# Antibody design review: Lactococcus 3-demethylubiquinone-9 3-methyltransferase

A loop tryptophan, with a phenylalanine beside it, marked this site on the Lactococcus 3-demethylubiquinone-9 3-methyltransferase. The site also took in several strands and a tail ending in methionine.

Target sequence: MSILLDLNSEDKEAMAEAQEFWNHLSDSGKVTINMPFEEQFWGGAMGDFTDKYGVRWMLHAQPYSKLGEM

Starting antibody Fv: VH: EVQLVQSGAEVKKPGSSVKVSCKASGYTFTKSAIHWVRQAPGQGLEWIGYIDAFKGSTKYAQKFQGRVTLTSDKSTSTAYMELSSLRSEDTAVYYCARGLGFPGGLDVWGQGTTVTVSS VL: DIQMTQSPSSLSASVGDRVTITCRASEHIFNFLSWYQQKPGKVPKLLIYNAKNLHEGVPSRFSGSGSGTDFTLTISSLQPEDVATYYCQHSLFFTLTFGQGTRLEIK

Modelled complex:
């Protein structure tokens, strides 16, 4: 089972909140970090972790103004 | 024009290694990932792994973990795939392909490099 | 590991037919799904990304739909140049897996 938390990287307040949420999880030691939530080359960020129930979570950010530009 | 140009065909003996290059042009190399995909004769596409062209971080398909090394050189805009302990089932065309992340797809493909592993 | 299963493995259709190819993921992959076309002797070409977004330069007769585990590539009116093998591919968690391919021929 996987959970996606998707956000707009252009929303700087949402990004700051997401980073703080991530830092709290990482510091807690209560989840397994598979990939740290970091800036990516596409102008967003991504990280993933597994919780104590084995559920895998992806925190993903991308610039919403650029959706469909491929 | 965005292009990925790969090194030429290779013939290798079992147990050896091969290193394939993929030179990017026409875009900012460090704003992409380079993926490697192979296709054995008459077979489907098989993902090998990718390298983030800026950070140098990599991710490999489980099947290739321990046998593949992906590297890149920002100064020459070139990615490399090295596959070791070659065997006959590694005979395939090896492609590099550009990923621009999410909303991702592999939008530009190299011409392919044929690697033949035979005694 | 997320498995991608395509159906059918091969099909034959007439020019002008509506063609549907499906792709099923073994786990929920949201919309992290792309479709590729590979014509005989050619390199693969991106058709659809994010399940339904048409890549630039791809004819409008191609469309993608679905989310979660079940995805569909549709060719609204088959043309002779559409003879190819079609692949789906997931990219969830930056781990990629291709489906086994669907070979499309003109009868």

Numbering runs sequentially along each chain, without an antibody scheme. All structures were predicted, and every binding outcome was computed from them rather than measured.

## The target's tail and aromatic loop

Candidate 1 made the light-chain swap H55Y in CDR-L2, where the histidine lay against target M70. It was predicted to be neutral, and the starting design remained the incumbent. Tyrosine met the same methionine, so either ring apparently served in this setting.

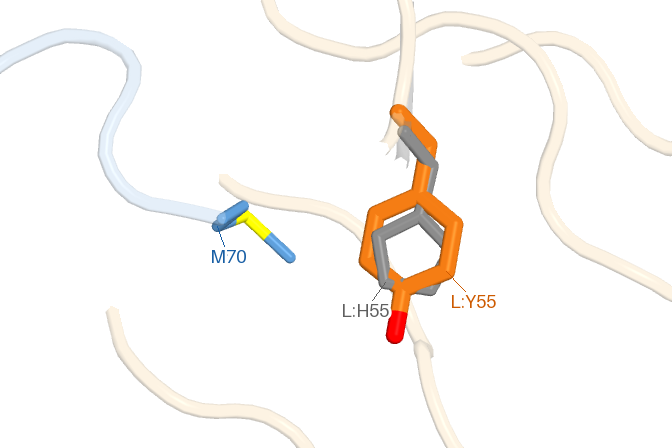
Light-chain H55Y is shown beside target M70, with the old side chain gray, the new one orange and the target blue. Each close-up shows one of several predicted models, with close polar atoms joined by dashes; some don't hold up in repeat predictions, and the text doesn't count them.

Candidate 2 combined heavy-chain S57A and F102Y with light-chain F93W. S57 in CDR-H2 had no consistent partner, F102 in CDR-H3 rested on target W42, and F93 in CDR-L3 covered target S2, D48, R56 and M58. The set came out level in the prediction and was dropped. A57 remained unengaged and W93 kept the same partners, while Y102 added target M46, M58 and a backbone hydrogen bond to H60. Those extra contacts either mattered little or were offset.

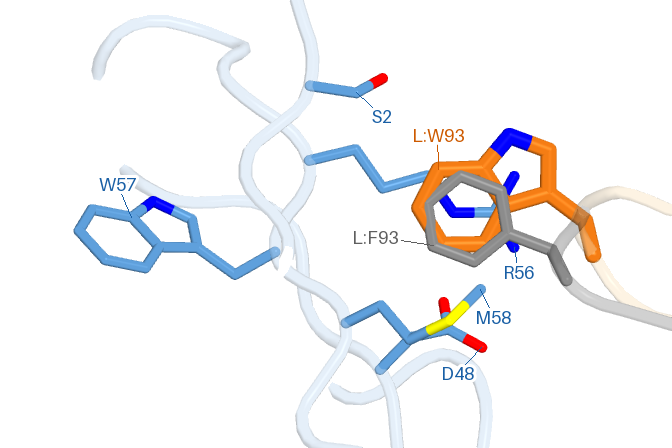
Light-chain F93W is shown with target S2, D48, R56, W57 and M58.

Candidate 3 changed CDR-H3 through heavy-chain G99D, G101D and F102Y. G99 had grazed target F41, G101 had grazed F41 and W42, and F102 had rested on W42. This candidate was predicted to bind better and became the incumbent. D99 settled against target F41, whereas D101 only brushed F41, W42 and M70. Y102 engaged target W42, M58 and H60, with a backbone hydrogen bond to H60. Light-chain F93 gained target W57, and light-chain F94 shifted from target M46 to F41. Fuller coverage of the aromatic loop may have helped, but no single swap could be credited.

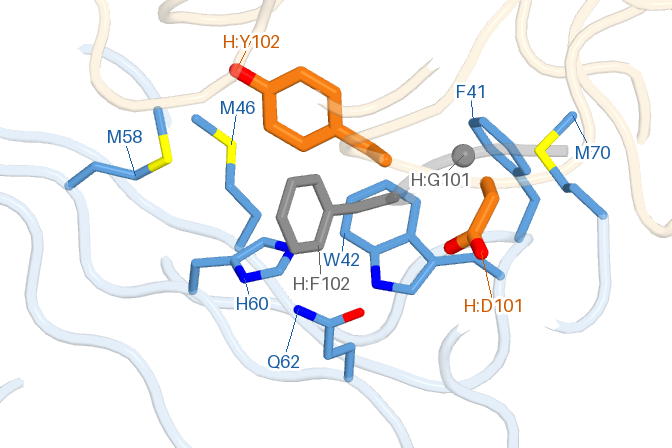
Heavy-chain F102Y and G101D are shown with target F41, W42, M46, M58, H60, Q62 and M70.

## The acidic strand and the tail

Candidate 4 tried heavy-chain K55R in CDR-H2, where lysine formed a salt bridge with target E38 and a hydrogen bond to the E39 backbone. It came out behind in the prediction and was discarded. Arginine preserved both interactions and also leaned against E38, so the contacts did not explain the loss.

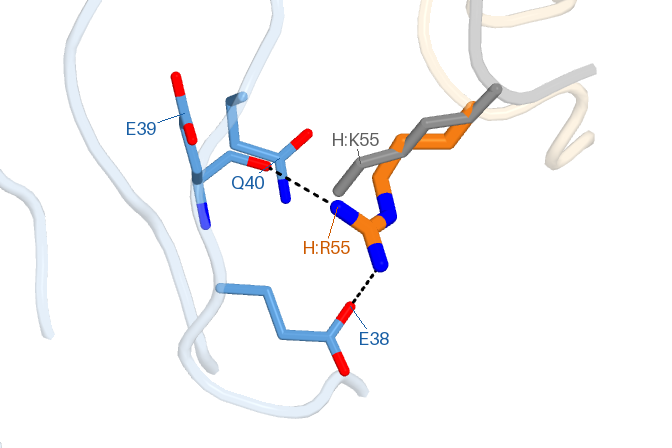
Heavy-chain K55R is shown near target E38, E39 and Q40.

Candidate 5 repeated light-chain H55Y, now in a design whose histidine scarcely reached target M70. The swap was predicted to be beneficial and was carried forward. Tyrosine made firm contact with the methionine. Its longer ring plausibly closed a gap that the starting design had lacked.

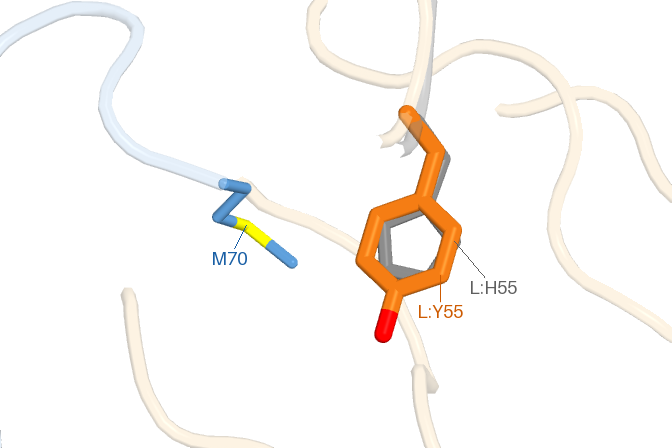
Light-chain H55Y is shown next to target M70.

## The strand face, CDR-H3 and CDR-L2

Candidate 6 made light-chain F93W alone, replacing a ring that spanned target S2, D48, R56, W57 and M58. It was predicted to bind far worse, and the incumbent stood. Tryptophan lost target W57, while heavy-chain D99 and D107 lost target F41 and M70, respectively. New contacts arose for heavy-chain F54 with target Q40, and for light-chain F94 with target M35 and M46. Such scattered changes suggested that the larger ring had shifted this design's fit.

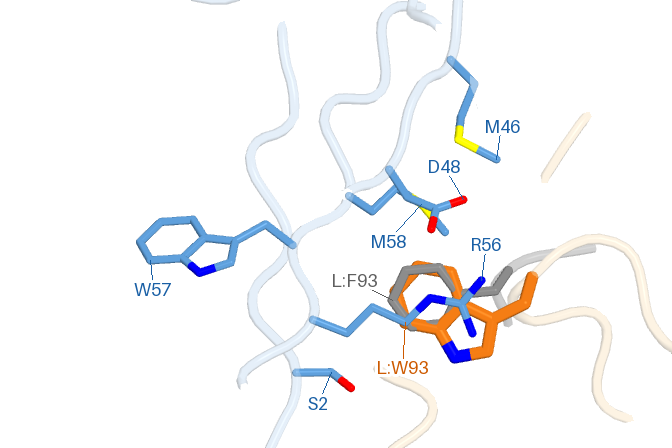
Light-chain F93W is shown among target S2, M46, D48, R56, W57 and M58.

Candidate 7 introduced heavy-chain D101A, where aspartate had skimmed target F41, W42 and M70. It came out ahead in the prediction and became the incumbent. Alanine touched only F41 and W42, and lightly. The likely benefit was removing a charge from hydrophobic surroundings, where a carboxylate can lose water without gaining a partner.

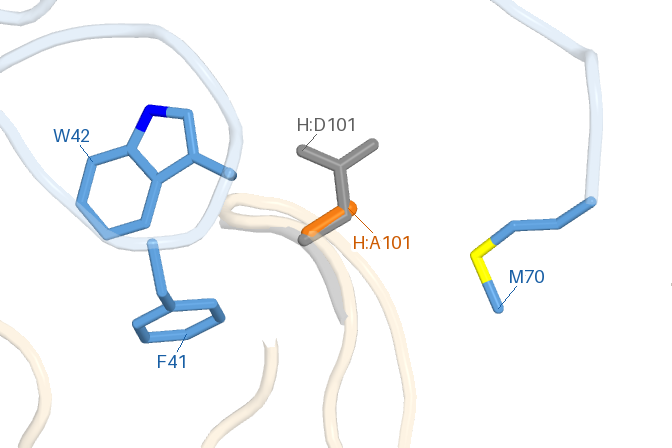
Heavy-chain D101A is shown with target F41, W42 and M70.

Candidate 8 applied light-chain F93W to this incumbent, whose phenylalanine still covered target S2, D48, R56, W57 and M58. The prediction was neutral, and the swap was left out. Tryptophan gave up target S2, and heavy-chain Y102 lost packing against target M46 and H60. Light-chain E56 gained a backbone hydrogen bond with target M70, and light-chain F94 reached target M35. The cost of tryptophan thus seemed to depend on heavy-chain position 101.

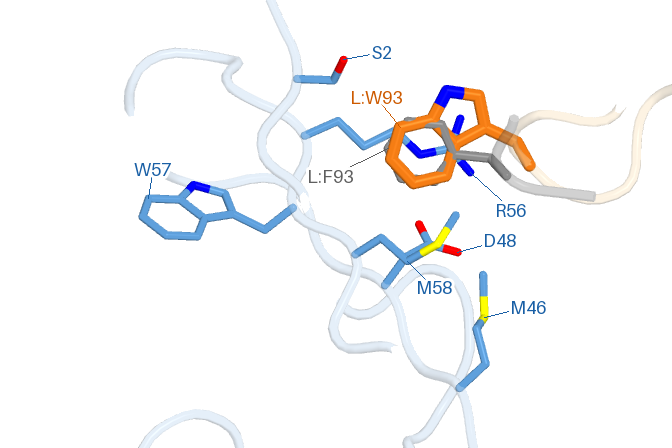
Light-chain F93W is shown against target S2, M46, D48, R56, W57 and M58.

Candidate 9 joined heavy-chain A101D to light-chain F93W and L96W. A101 had brushed target F41 and W42, F93 had covered its usual strand patch, and L96 in CDR-L3 had no regular target contact. The combination was predicted to be strongly deleterious and was rejected. No reliable bound arrangement emerged, so new contacts could not be assigned. The restored charge and a bulkier CDR-L3 may both have contributed.

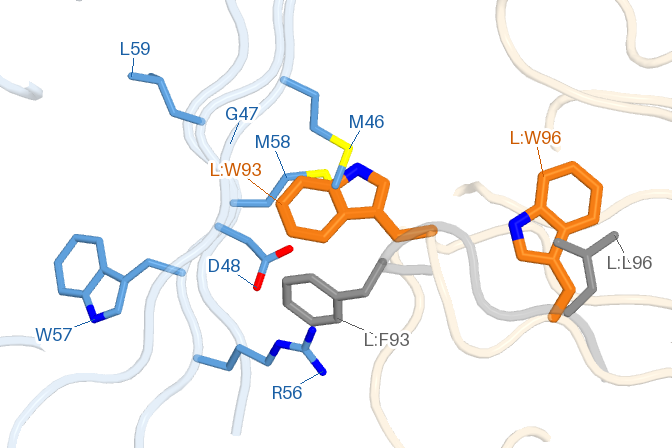
Light-chain F93W and L96W are overlaid on the earlier design's pose, with target M46, G47, D48, R56, W57, M58 and L59.

Candidate 10 tested light-chain E56W in CDR-L2, where glutamate just reached target M70. Predicted binding was about unchanged, so glutamate stayed. Tryptophan made equally marginal contact, suggesting that this side chain contributed little.

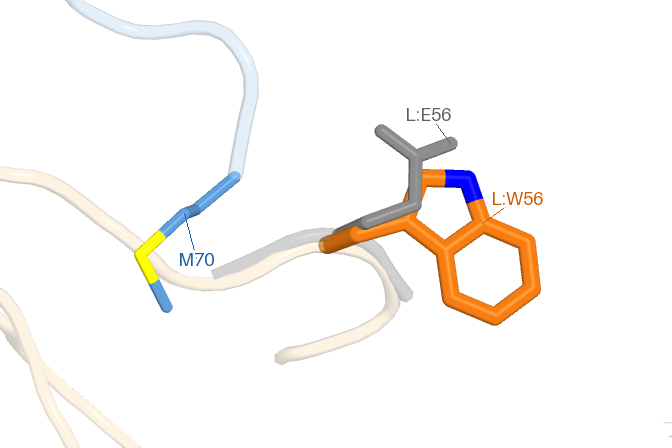
Light-chain E56W is shown near target M70.

Candidate 11 grouped heavy-chain A101D with light-chain E56W and F93W. The old residues had respectively brushed the target's aromatic loop, grazed its M70 and covered its strand patch. The group was predicted to bind worse and was set aside. D101 skimmed target F41, W42 and M70, light-chain W56 formed a backbone-to-backbone hydrogen bond with M70, and W93 retained the phenylalanine's partners. Each tryptophan had been neutral alone on this incumbent, making aspartate the likeliest liability, possibly together with W93.

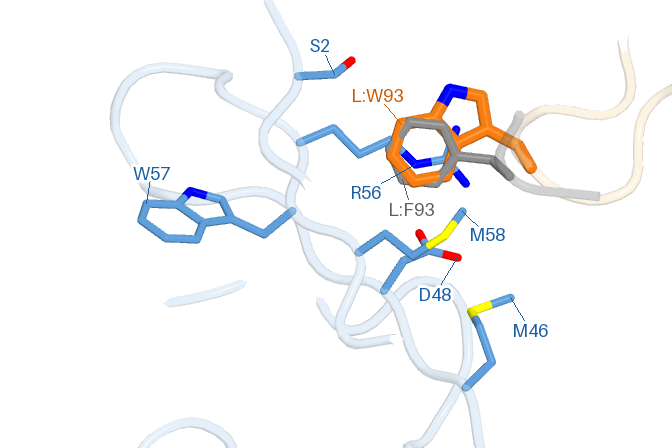
Light-chain F93W is shown alongside target S2, M46, D48, R56, W57 and M58.

Candidate 12 made heavy-chain G104E at a CDR-H3 glycine that lightly touched target M70. It fell far behind in the prediction and was not kept. Glutamate found no stable partner. Heavy-chain D99 lost target F41, Y102 traded target M46 and M58 for Q62, and A101 pressed closer to target F41 and W42. The loop probably needed glycine's small size or backbone freedom.

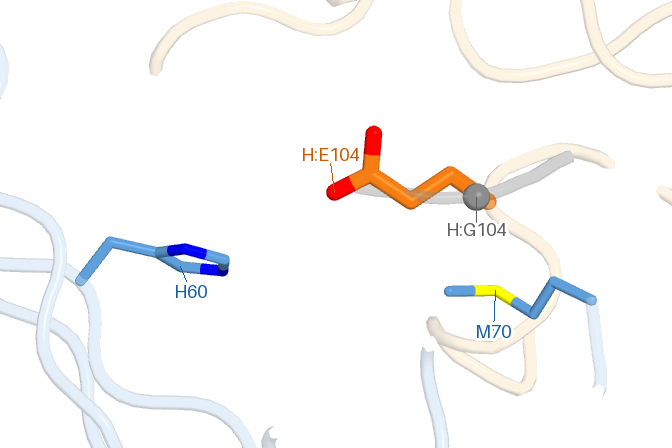
Heavy-chain G104E is shown with target H60 and M70.

## The target's N-terminal strand

Candidate 13 combined heavy-chain S32R and A101P with light-chain F30Y. S32 in CDR-H1 had grazed target F41, A101 had grazed F41 and W42, and F30 in CDR-L1 had lain across target S2, I3 and L4. Much worse binding was predicted, and the incumbent remained. R32 still only grazed F41, P101 met target M70, and Y30 kept packing with L4 while hydrogen bonding to the S2 and L4 backbones. Heavy-chain K59 gained a salt bridge with target D48, but heavy-chain D99 lost target F41, and Y102 lost target M46 and its bond to H60. Proline may have reshaped CDR-H3, though its effect was not isolated.

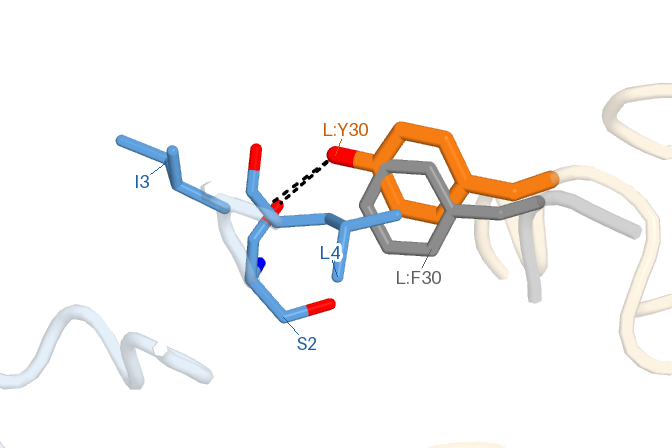
Light-chain F30Y is shown with target S2, I3 and L4.

Candidate 14 carried light-chain N31D, E56W and F93W. N31 in CDR-L1 had no lasting contact, E56 had grazed target M70, and F93 had covered the strand patch. The set was predicted to be neutral and was not adopted. All three replacements repeated their predecessors' contact patterns. Light-chain F94 gained target M35 and Q40, while light-chain F32 and Y49 lost packing with target L4 and G68, respectively, perhaps an even trade.

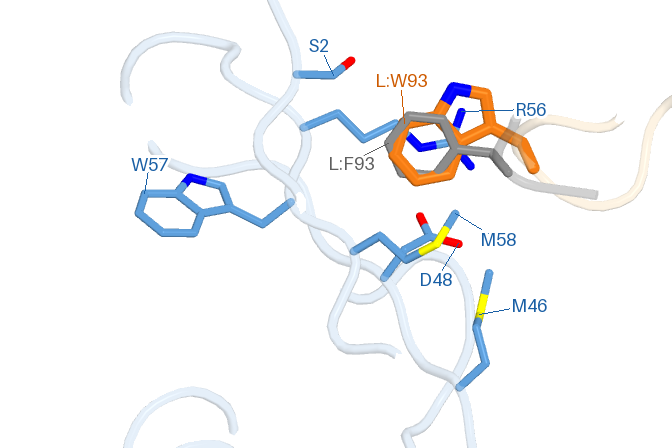
Light-chain F93W is shown beside target S2, M46, D48, R56, W57 and M58.

## Around target G68 and F41

Candidate 15 introduced light-chain N53Y in CDR-L2, where asparagine brushed target G68. It came out level in the prediction, leaving the incumbent in place. Tyrosine lay against G68, and light-chain Y49 and E56 gained hydrogen bonds to the backbones of target E69 and M70. These additions did not explain the flat result, although a mobile tail might reward them poorly.

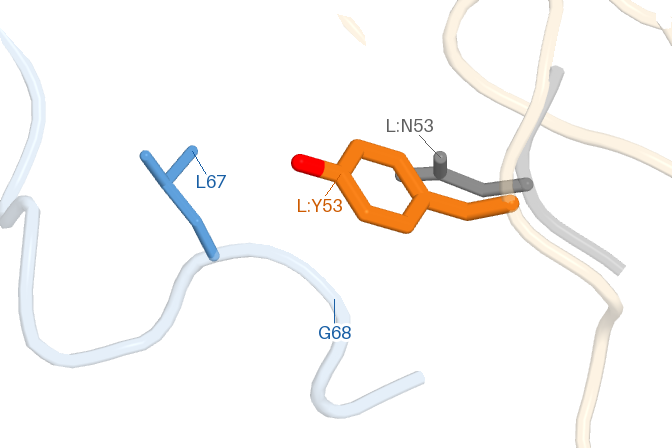
Light-chain N53Y is shown with target L67 and G68.

Candidate 16 made heavy-chain A33V in CDR-H1, where alanine sat against target F41. The swap was predicted to be strongly deleterious and was dropped. Valine retained F41, but heavy-chain D99 and light-chain F94 both lost it, the latter gaining target M46. The branched side chain probably crowded the ring away from its other partners.

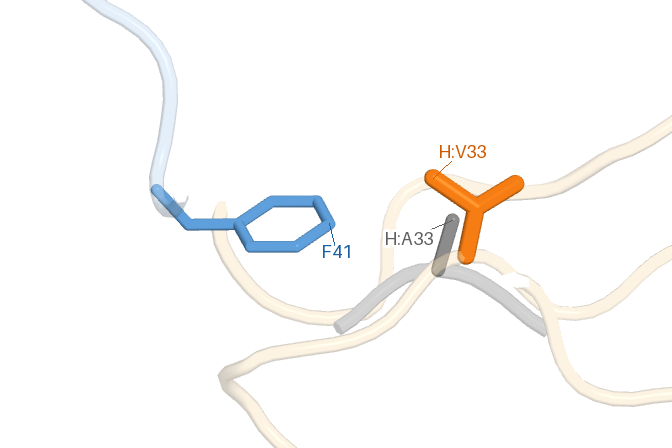
Heavy-chain A33V is shown against target F41.

## The whole interface

The best design was candidate 7, predicted to bind far better than the start. It differed by heavy-chain G99D, G101A and F102Y and light-chain H55Y.

Final sequence: VH: EVQLVQSGAEVKKPGSSVKVSCKASGYTFTKSAIHWVRQAPGQGLEWIGYIDAFKGSTKYAQKFQGRVTLTSDKSTSTAYMELSSLRSEDTAVYYCARDLAYPGGLDVWGQGTTVTVSS VL: DIQMTQSPSSLSASVGDRVTITCRASEHIFNFLSWYQQKPGKVPKLLIYNAKNLYEGVPSRFSGSGSGTDFTLTISSLQPEDVATYYCQHSLFFTLTFGQGTRLEIK

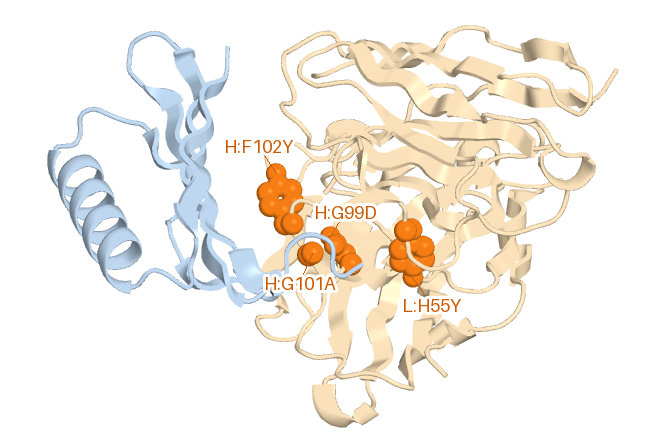
The final complex is shown with the target pale blue, the binder pale orange and side chains changed from the start as orange spheres.

The predictions favored a close fit around target F41 and W42, supplied by small heavy-chain A33, heavy-chain D99 and Y102, and aromatic light-chain F94. D99 and Y102 arrived together, so their separate worth remained unknown. Phenylalanines at light-chain 30, 32 and 93 covered the strands, tyrosines at light-chain 49 and 55 held target M70, and lysine was preferred to arginine at heavy-chain 55, opposite target E38.

In CDR-H3, the predictions favored alanine over aspartate at heavy-chain 101 and glycine over glutamate at 104. They argued against extra bulk at heavy-chain 33 and against tryptophan at light-chain 93, which never featured in a gain and came out behind whenever heavy-chain D101 was present. Larger rings at light-chain 53 and 56 brought no predicted benefit.